# Substitutions in a helical minibinder against SufU

An isoleucine near the N-terminus of the zinc-dependent sulfurtransferase SufU stood out as a hydrophobic spot in a site crowded with aspartates and glutamates. The starting design, a 73-residue minibinder, met this site with two helices. All binding outcomes and structures described here were computed, and none was measured.

Target sequence: MDLSDIYTELIMEHNSSSRNKRHIDRPNMVLKGRNPSCGDEIEIELKVEDNVVKDAAFTGVGCAISQASTSMMIDLIKEKPVSEVEDLINTFLGMIKREITDDEKLEVLDEAAALKNISNMPARVKCAVLSWHTLDDGLKDKE

Starting binder: SEDRRERRRSRRRRLIRALIRQFFRANKLIRKLLRAAANGGNGEDVEKARRELQKLLEKFEEYRRELREERRQ

Folding the sequences together gives this model.
């Protein structure tokens, strides 16, 4: 049993939904990420108050994988302390780099754990990680 | 209609979430069973873990069938 059976279904579900692809009211962080190789352009809006991500959303254009990965990230980080968000980013990136393979450690990623096998598709890796790197860079600059 | 499409997307999302939860639960039980077997795993604890794992696999297959049926509609 593995999550590869539902990978395509998860990508399609996130791409058909607009719940996370929106503008938020009065964001205090706006982060832009671009992948020139495939033309992905993502903008992440955050409202961070008292070191908690109170709201988050994204806009932009990109391939199905970058859009779905960003939508999963948004679901995962909302209402979490920034320190926990940083831990989640490190866990996701470690999973994609094949540095974290233990399913107990990956459980915190929830739906995003289904992207584990994208590490087998090097051409897709940049699409999957774009928003996570964009967020990571943005949070480190705010420190 | 848009309402029907929204209900289908919501059901598909719930089924996907259920499959992910069962995956992690099943993996936890498999690790528990392997540890019990390595420690001279005999008796009640191994049998209990095996029964729990069987129930989870049956639920996993049930959710997979429902997801396939939802896709056909």
């Amino acid at each position: 049993m593995d999550l590869s059976d539902i990978y395509t279904e998860l990508i399609m579900e996130h791409n058909s939904s607009s719940r996370n692809k929106r503008h938020i009211d009065r964001p205090n962080m706006v982060l832009k990420g671009r992948n020139p190789s495939c033309g992905d352009e993502i903008e992440i809006e955050l409202k961070v108050e008292d070191n908690v991500v109170k709201d988050a959303a994204f806009t932009g254009v990109g391939c199905a994988i970058s859009q779905a990965s960003t939508s999963m990230m948004i679901d995962l980080i909302k209402e979490k302390p920034v320190s926990e968000v940083e831990d989640l980013i490190n866990t996701f990136l470690g999973m994609i780099k094949r540095e974290i393979t233990d399913d107990e450690k990956l459980e915190v990623l929830d739906e995003a754990a289904a992207l584990k096998n994208i590490s087998n598709m090097p051409a897709r890796v940049k699409c999957a990680v774009l928003s996570w790197h964009t967020l990571d860079d943005g949070l480190k600059d705010k420190e | 209609s848009e309402d029907r499409r929204e209900r289908r997307r919501s059901r598909r999302r719930r089924l996907i979430r259920a499959l992910i939860r069962q995956f992690f639960r099943a993996n936890k039980l498999i690790r528990k069973l392997l540890r019990a077997a390595a420690n001279g795993g005999n008796g009640e604890d191994v049998e209990k873990a095996r029964r729990e794992l069987q129930k989870l696999l049956e639920k996993f297959e049930e959710y997979r069938r429902e997801l396939r049926e939802e896709r056909r509609q």

That isoleucine, target I6, lay against binder L19 and I20 on helix 1, which ran from target E9 and E13 to D103 and E104. Helix 2 reached target M1, D5 and E9. Each step made substitutions in the parent sequence, meaning the best binder up to that point.

## Step 1: R12Y/R13Y/I16Y/F60L

On helix 1, R12 and R13 formed salt bridges with target E9 and E13, respectively, and I16 lay against target E9, L10 and E13. On helix 2, F60 touched target M1. The variant was dropped, as it was predicted to bind far worse. It had no reliable placement on the target. Trading positive charges for bulky rings beside glutamates was a plausible cause, though no substitution was tested alone.

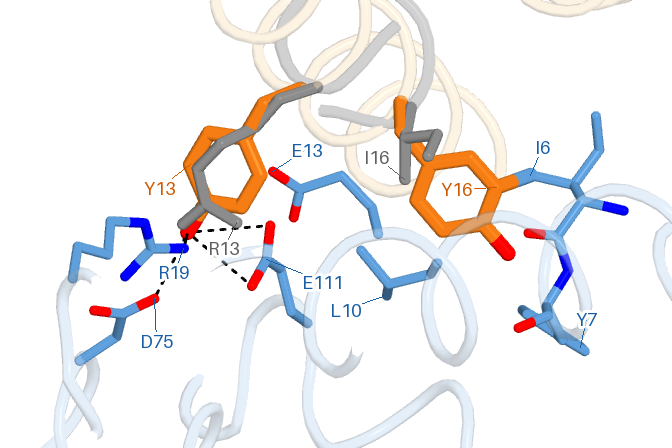
R13Y and I16Y near target L10, E13 and E111, with old side chains in gray, new ones in orange and target residues in blue. Each close-up shows one of several predicted models, with close polar atoms joined by dashes; the text counts only contacts that most of the models share.

## Step 2: I16L

I16L alone changed the side chain resting on target E9, L10 and E13. Predicted affinity was about maintained, and the parent sequence stayed. Leucine kept the same partners, although binder R17 lost its salt bridge to target E111. The position seemed to accept either isomer.

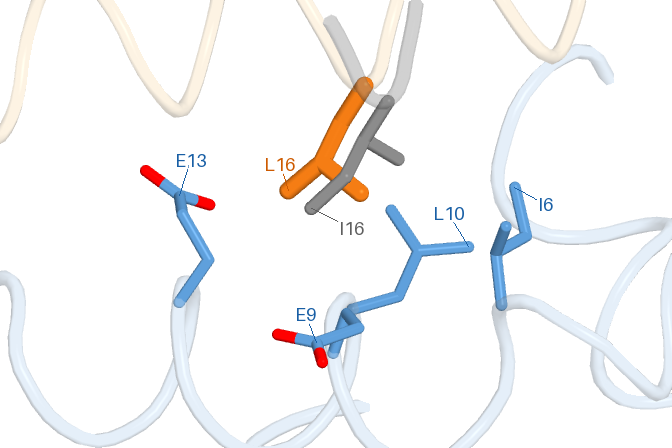
I16L beside target I6, E9, L10 and E13.

## Step 3: I16L/A18M/F24L/R31K

I16L returned with other helix 1 substitutions. A18 had no stable partner, F24 covered target D103, L106, E107 and A113, and R31 paired with target E104. In the prediction, the set left the binder about as potent at binding as the parent sequence, and it was not kept.

L16 touched target I6 in place of E13, M18 found no lasting contact, and L24 retained the ring's partners except A113. K31 bonded to target D103 and the T101 backbone but approached the like charge of target K116. Gains and losses may have cancelled.

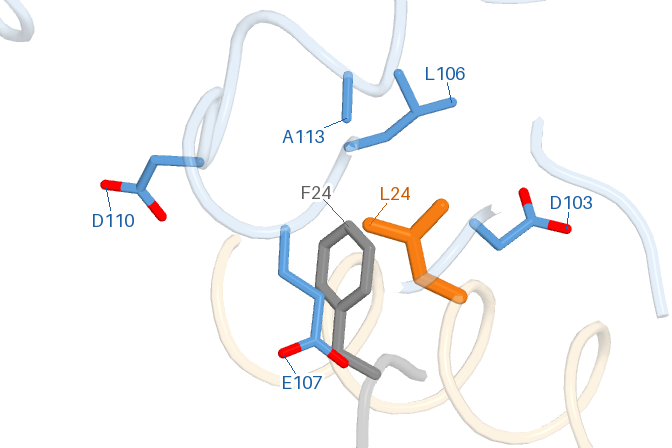
F24L among target D103, L106, E107 and A113.

## Step 4: I20L/R31K

I20, midway along helix 1, touched target I6 and E111, while R31 bridged to target E104. The pair seemed favorable to predicted binding and was carried forward. L20 kept the same neighbors, and K31 now formed salt bridges with both target D102 and E104. The added charge pairing may have helped, but its effect could not be separated from that of leucine's shape.

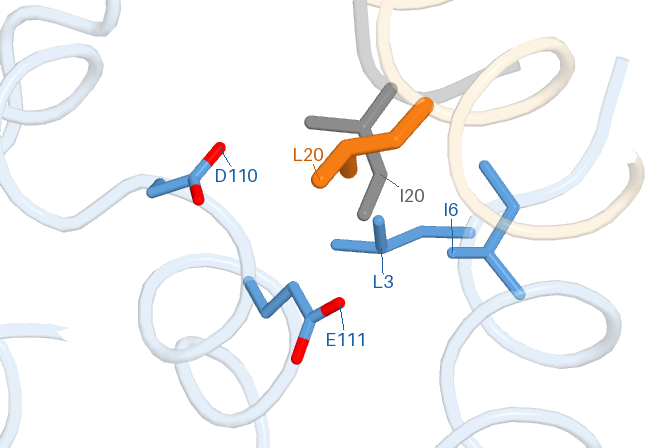
I20L with target L3, I6, D110 and E111.

## Step 5: F23I

The ring of F23, on helix 1, rested on target M1 and L3. The F23I variant was a keeper, predicted to bind better, and became the parent sequence. Isoleucine held those contacts and added target D2 and I6, although binder R64 lost its salt bridge to target D5. A compact, branched side chain probably fitted the target's N-terminal segment more closely than a flat ring.

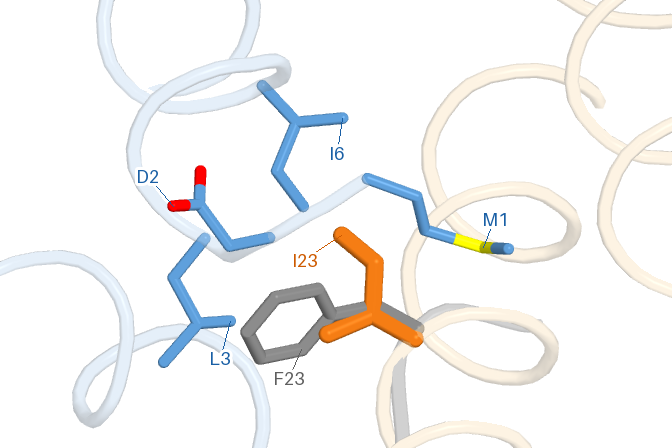
F23I against target M1, D2, L3 and I6.

## Step 6: L57F/L67Y

This step put aromatic rings on helix 2, where L57 touched target M1 and L67 touched target E9. Computed affinity worsened greatly, and the pair was discarded. Y67 hydrogen-bonded to E9 and reached M1, but F57 made no stable contact. Binder R13 and R17 lost their salt bridges to target E13 and E111, suggesting that the added bulk disturbed the seating of helix 1.

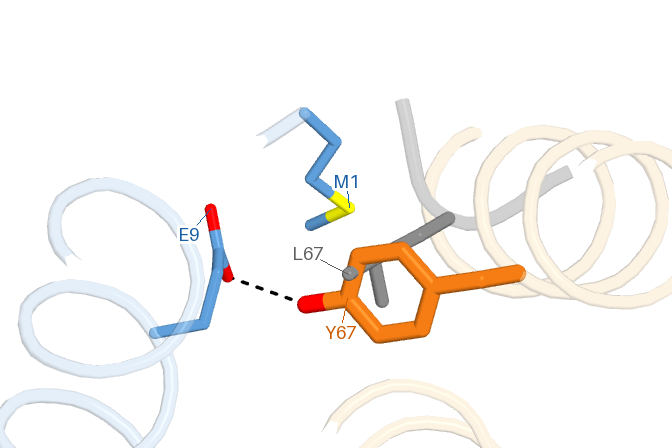
L67Y beside target M1 and E9.

## Step 7: I16L/F24L/K28S/R64E

On helix 1, I16 touched target E9, L10 and E13, F24 lay on target E107, D110 and A113, and K28 paired with E107. R64, on helix 2, only grazed target D5. Together the substitutions rendered the binder more potent in predicted binding, and all entered the parent sequence.

The binder shifted on the target. L16 kept E9 and L10, and L24 met target D103, L106 and E107. S28 hydrogen-bonded to target D102, and E64 to the backbone of target M1. Binder L20 left target I6 and gained A113 and A114. I16L and F24L had brought no gain earlier, so the new hydrogen bonds were a tempting explanation, but the background had also changed.

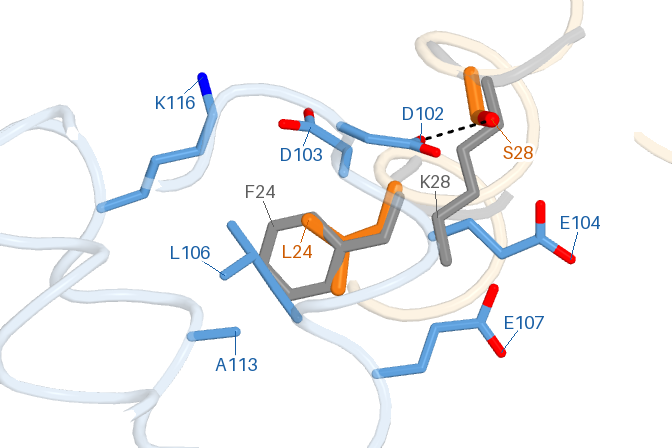
F24L and K28S near target D102, D103, E104, L106 and E107, with the old binder laid onto the new pose.

## Step 8: L20V/I23W

In the middle of helix 1, L20 sat against target E111, A113 and A114, and I23 touched target D2. The pair appeared strongly unfavorable to modelled binding and was rejected. V20 reached only A113, while W23 lay against target L3 and K116. Binder R13 lost its salt bridges to target D75 and E111. Valine may have been too short, tryptophan too large, or both.

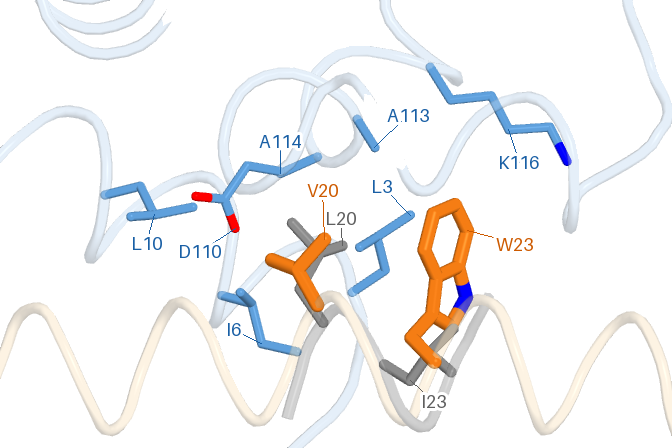
L20V and I23W among target L3, I6, A113, A114 and K116.

## Step 9: L20N

L20N put a polar amide where leucine met target E111, A113 and A114. The variant was expected to bind far worse and was dropped. No dependable bound arrangement emerged. Asparagine is close to leucine in size, so the likely problem was burying a polar group against alanine methyl groups, which cannot hydrogen-bond.

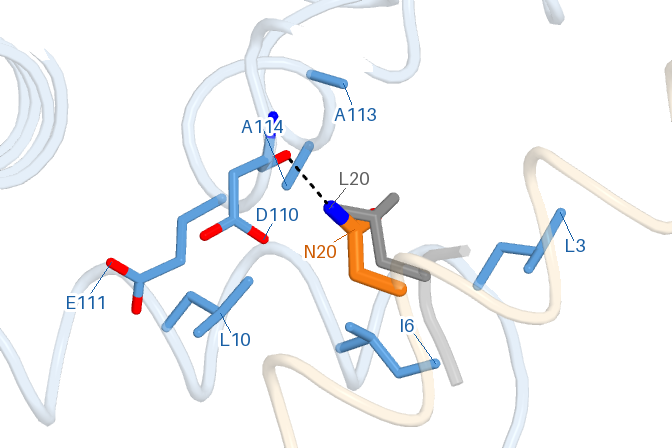
L20N near target I6, E111, A113 and A114.

## Step 10: L19M

L19M changed a helix 1 residue that leaned on target I6. Modelled affinity was essentially maintained, and the parent sequence was unchanged. Methionine touched target M1 instead, while binder I23 moved from target D2 to L3. Exchanging one hydrophobic contact for another looked like an even trade.

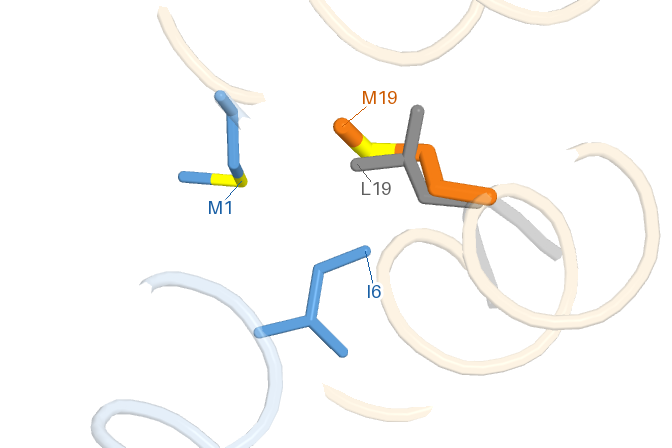
L19M with target M1 and I6.

## Step 11: R12F/L24I

On helix 1, R12 bridged to target E9 and E13, and L24 nestled against target D103, L106 and E107. The substitutions were predicted to render the binder far less potent at binding and were set aside. Its position on the target became uncertain. Phenylalanine could not replace the salt bridges, and isoleucine's branching near the backbone may have fitted poorly. Either could have been responsible.

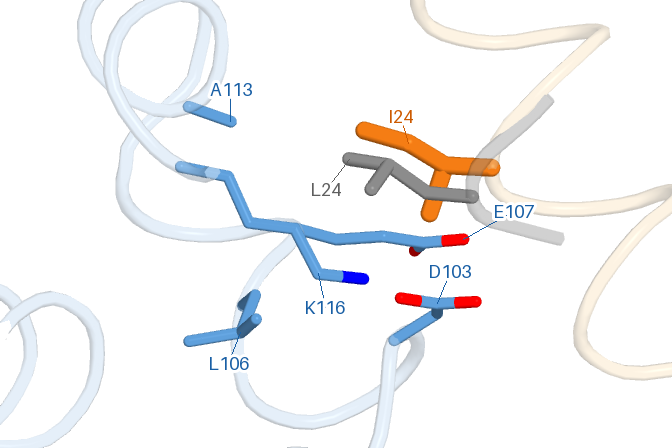
L24I among target D103, L106, E107 and A113.

## Step 12: L19K

L19K introduced a charge where leucine touched target I6. It seemed unfavorable to computed binding and was not carried forward. Lysine still reached I6, but binder E64 lost its hold on target M1, including the backbone hydrogen bond. A charged tip probably suited this hydrophobic spot less well than leucine or methionine, despite the acidity of the wider site.

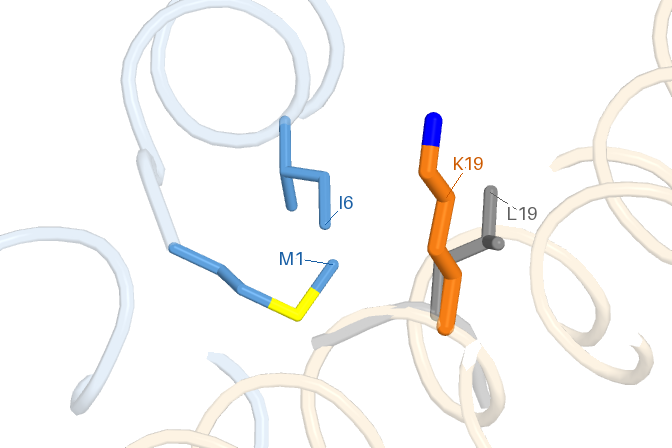
L19K next to target M1 and I6.

## Step 13: R17L/L24I/N27I/F60V

On helix 1, R17 paired with target D110, L24 touched target D103, L106 and E107, and N27 hydrogen-bonded to D103. F60, on helix 2, just brushed target M1. The variant was dropped, with far worse predicted binding. The complex was too uncertain for contacts to be read. Losing polar partners for the aspartates was one possible cause, and L24I, shared with step 11, was another.

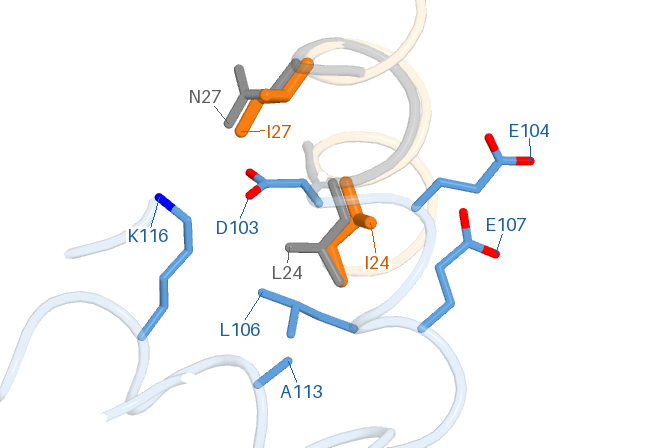
L24I and N27I near target D103, E104, L106 and E107, with the variant laid onto the earlier design's pose.

## Step 14: R17I/E64K

This step changed both helices. R17 bridged to target D110 and lay along E111, while E64 hydrogen-bonded to the backbone of target M1. Predicted affinity worsened sharply, so the parent sequence stood. The variant could not be placed with confidence. Isoleucine cannot form a salt bridge, and lysine cannot accept a hydrogen bond as glutamate does, so either loss may have mattered.

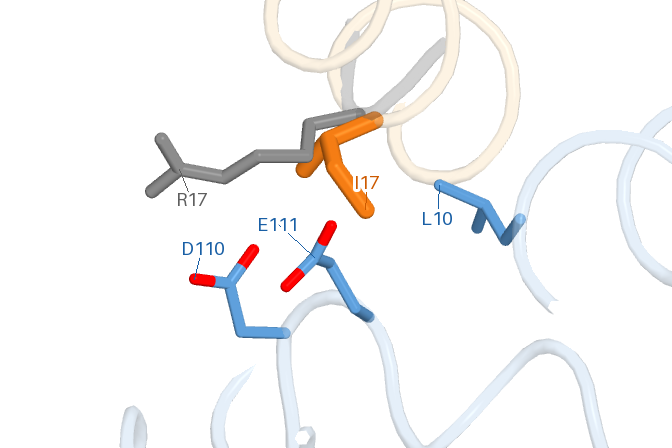
R17I near target L10, D110 and E111, with the variant superimposed on the earlier design's pose.

## Step 15: L24M

L24M lengthened the helix 1 side chain facing target D103, L106 and E107. It rendered the binder less potent in modelled binding and was not kept. Methionine retained those partners and added target A113, but binder S28 lost target D102 and E104, and K31 lost its bond to the target T101 backbone. The extra reach may have cost the neighboring polar contacts.

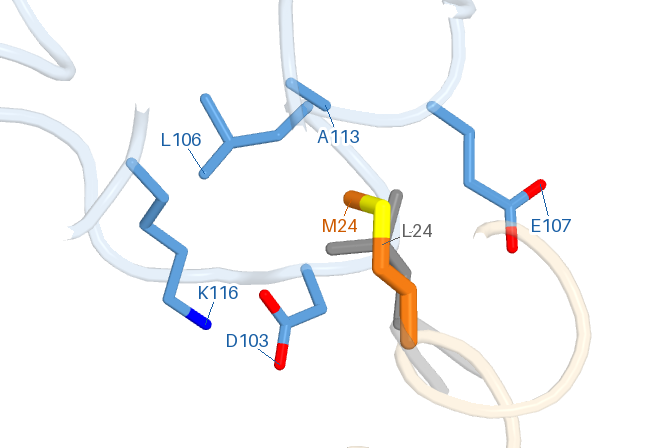
L24M with target D103, L106, E107 and A113.

## Step 16: R14F/L19M/L29A

Of these helix 1 residues, only L19 had a stable partner, target I6. The combination appeared favorable to predicted binding and was adopted. Binder M19 touched both target M1 and I6, and I23 gained target L3, although binder E52 came near the like charge of target E104. Neither F14 nor A29 made steady contact. Since L19M alone had been neutral, they may have acted indirectly, but the contacts did not show how.

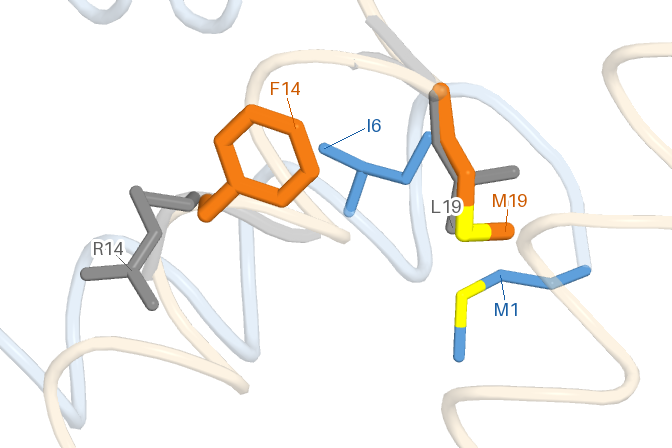
L19M and R14F, shown with target M1 and I6.

## The resulting design

The step 16 variant was the best overall and was predicted to bind far better than the starting design, with a confidently modelled interface. It carried R14F/I16L/L19M/I20L/F23I/F24L/K28S/L29A/R31K/R64E.

Final binder: SEDRRERRRSRRRFLLRAMLRQILRANSAIKKLLRAAANGGNGEDVEKARRELQKLLEKFEEYERELREERRQ

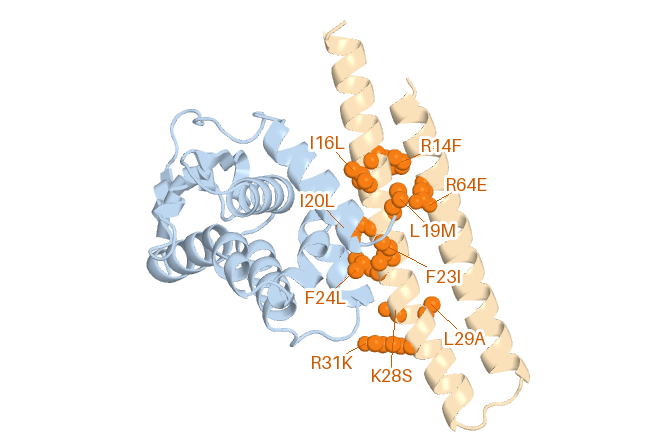
The whole final complex, with the target in pale blue, the binder in pale orange and side chains that differ from the start as orange spheres.

## What the predictions favored against SufU

The predictions favored a stripe of medium-sized hydrophobic side chains on helix 1. Binder position 16 took leucine or isoleucine against target E9 and L10, and position 19 took methionine or leucine near target M1 and I6. L20 covered target A113 and A114, isoleucine outdid phenylalanine at position 23, and leucine outdid methionine at position 24, beside target L106.

Around that stripe, the favored design offered polar partners, though none was tested in isolation. Binder R13, R17 and R25 paired with target carboxylates, N27 and S28 bonded to target D103 and D102, and K31 and E64 reached the target backbone at T101 and M1.

Single substitutions argued against asparagine at binder position 20 and lysine at 19. Combined substitutions argued, less specifically, against L20V with I23W, aromatic rings at 57 and 67, and isoleucine at 24. Every variant that replaced R12, R13 or R17 with an aromatic or aliphatic residue was predicted to bind far worse, which favored keeping those arginines opposite this acidic surface.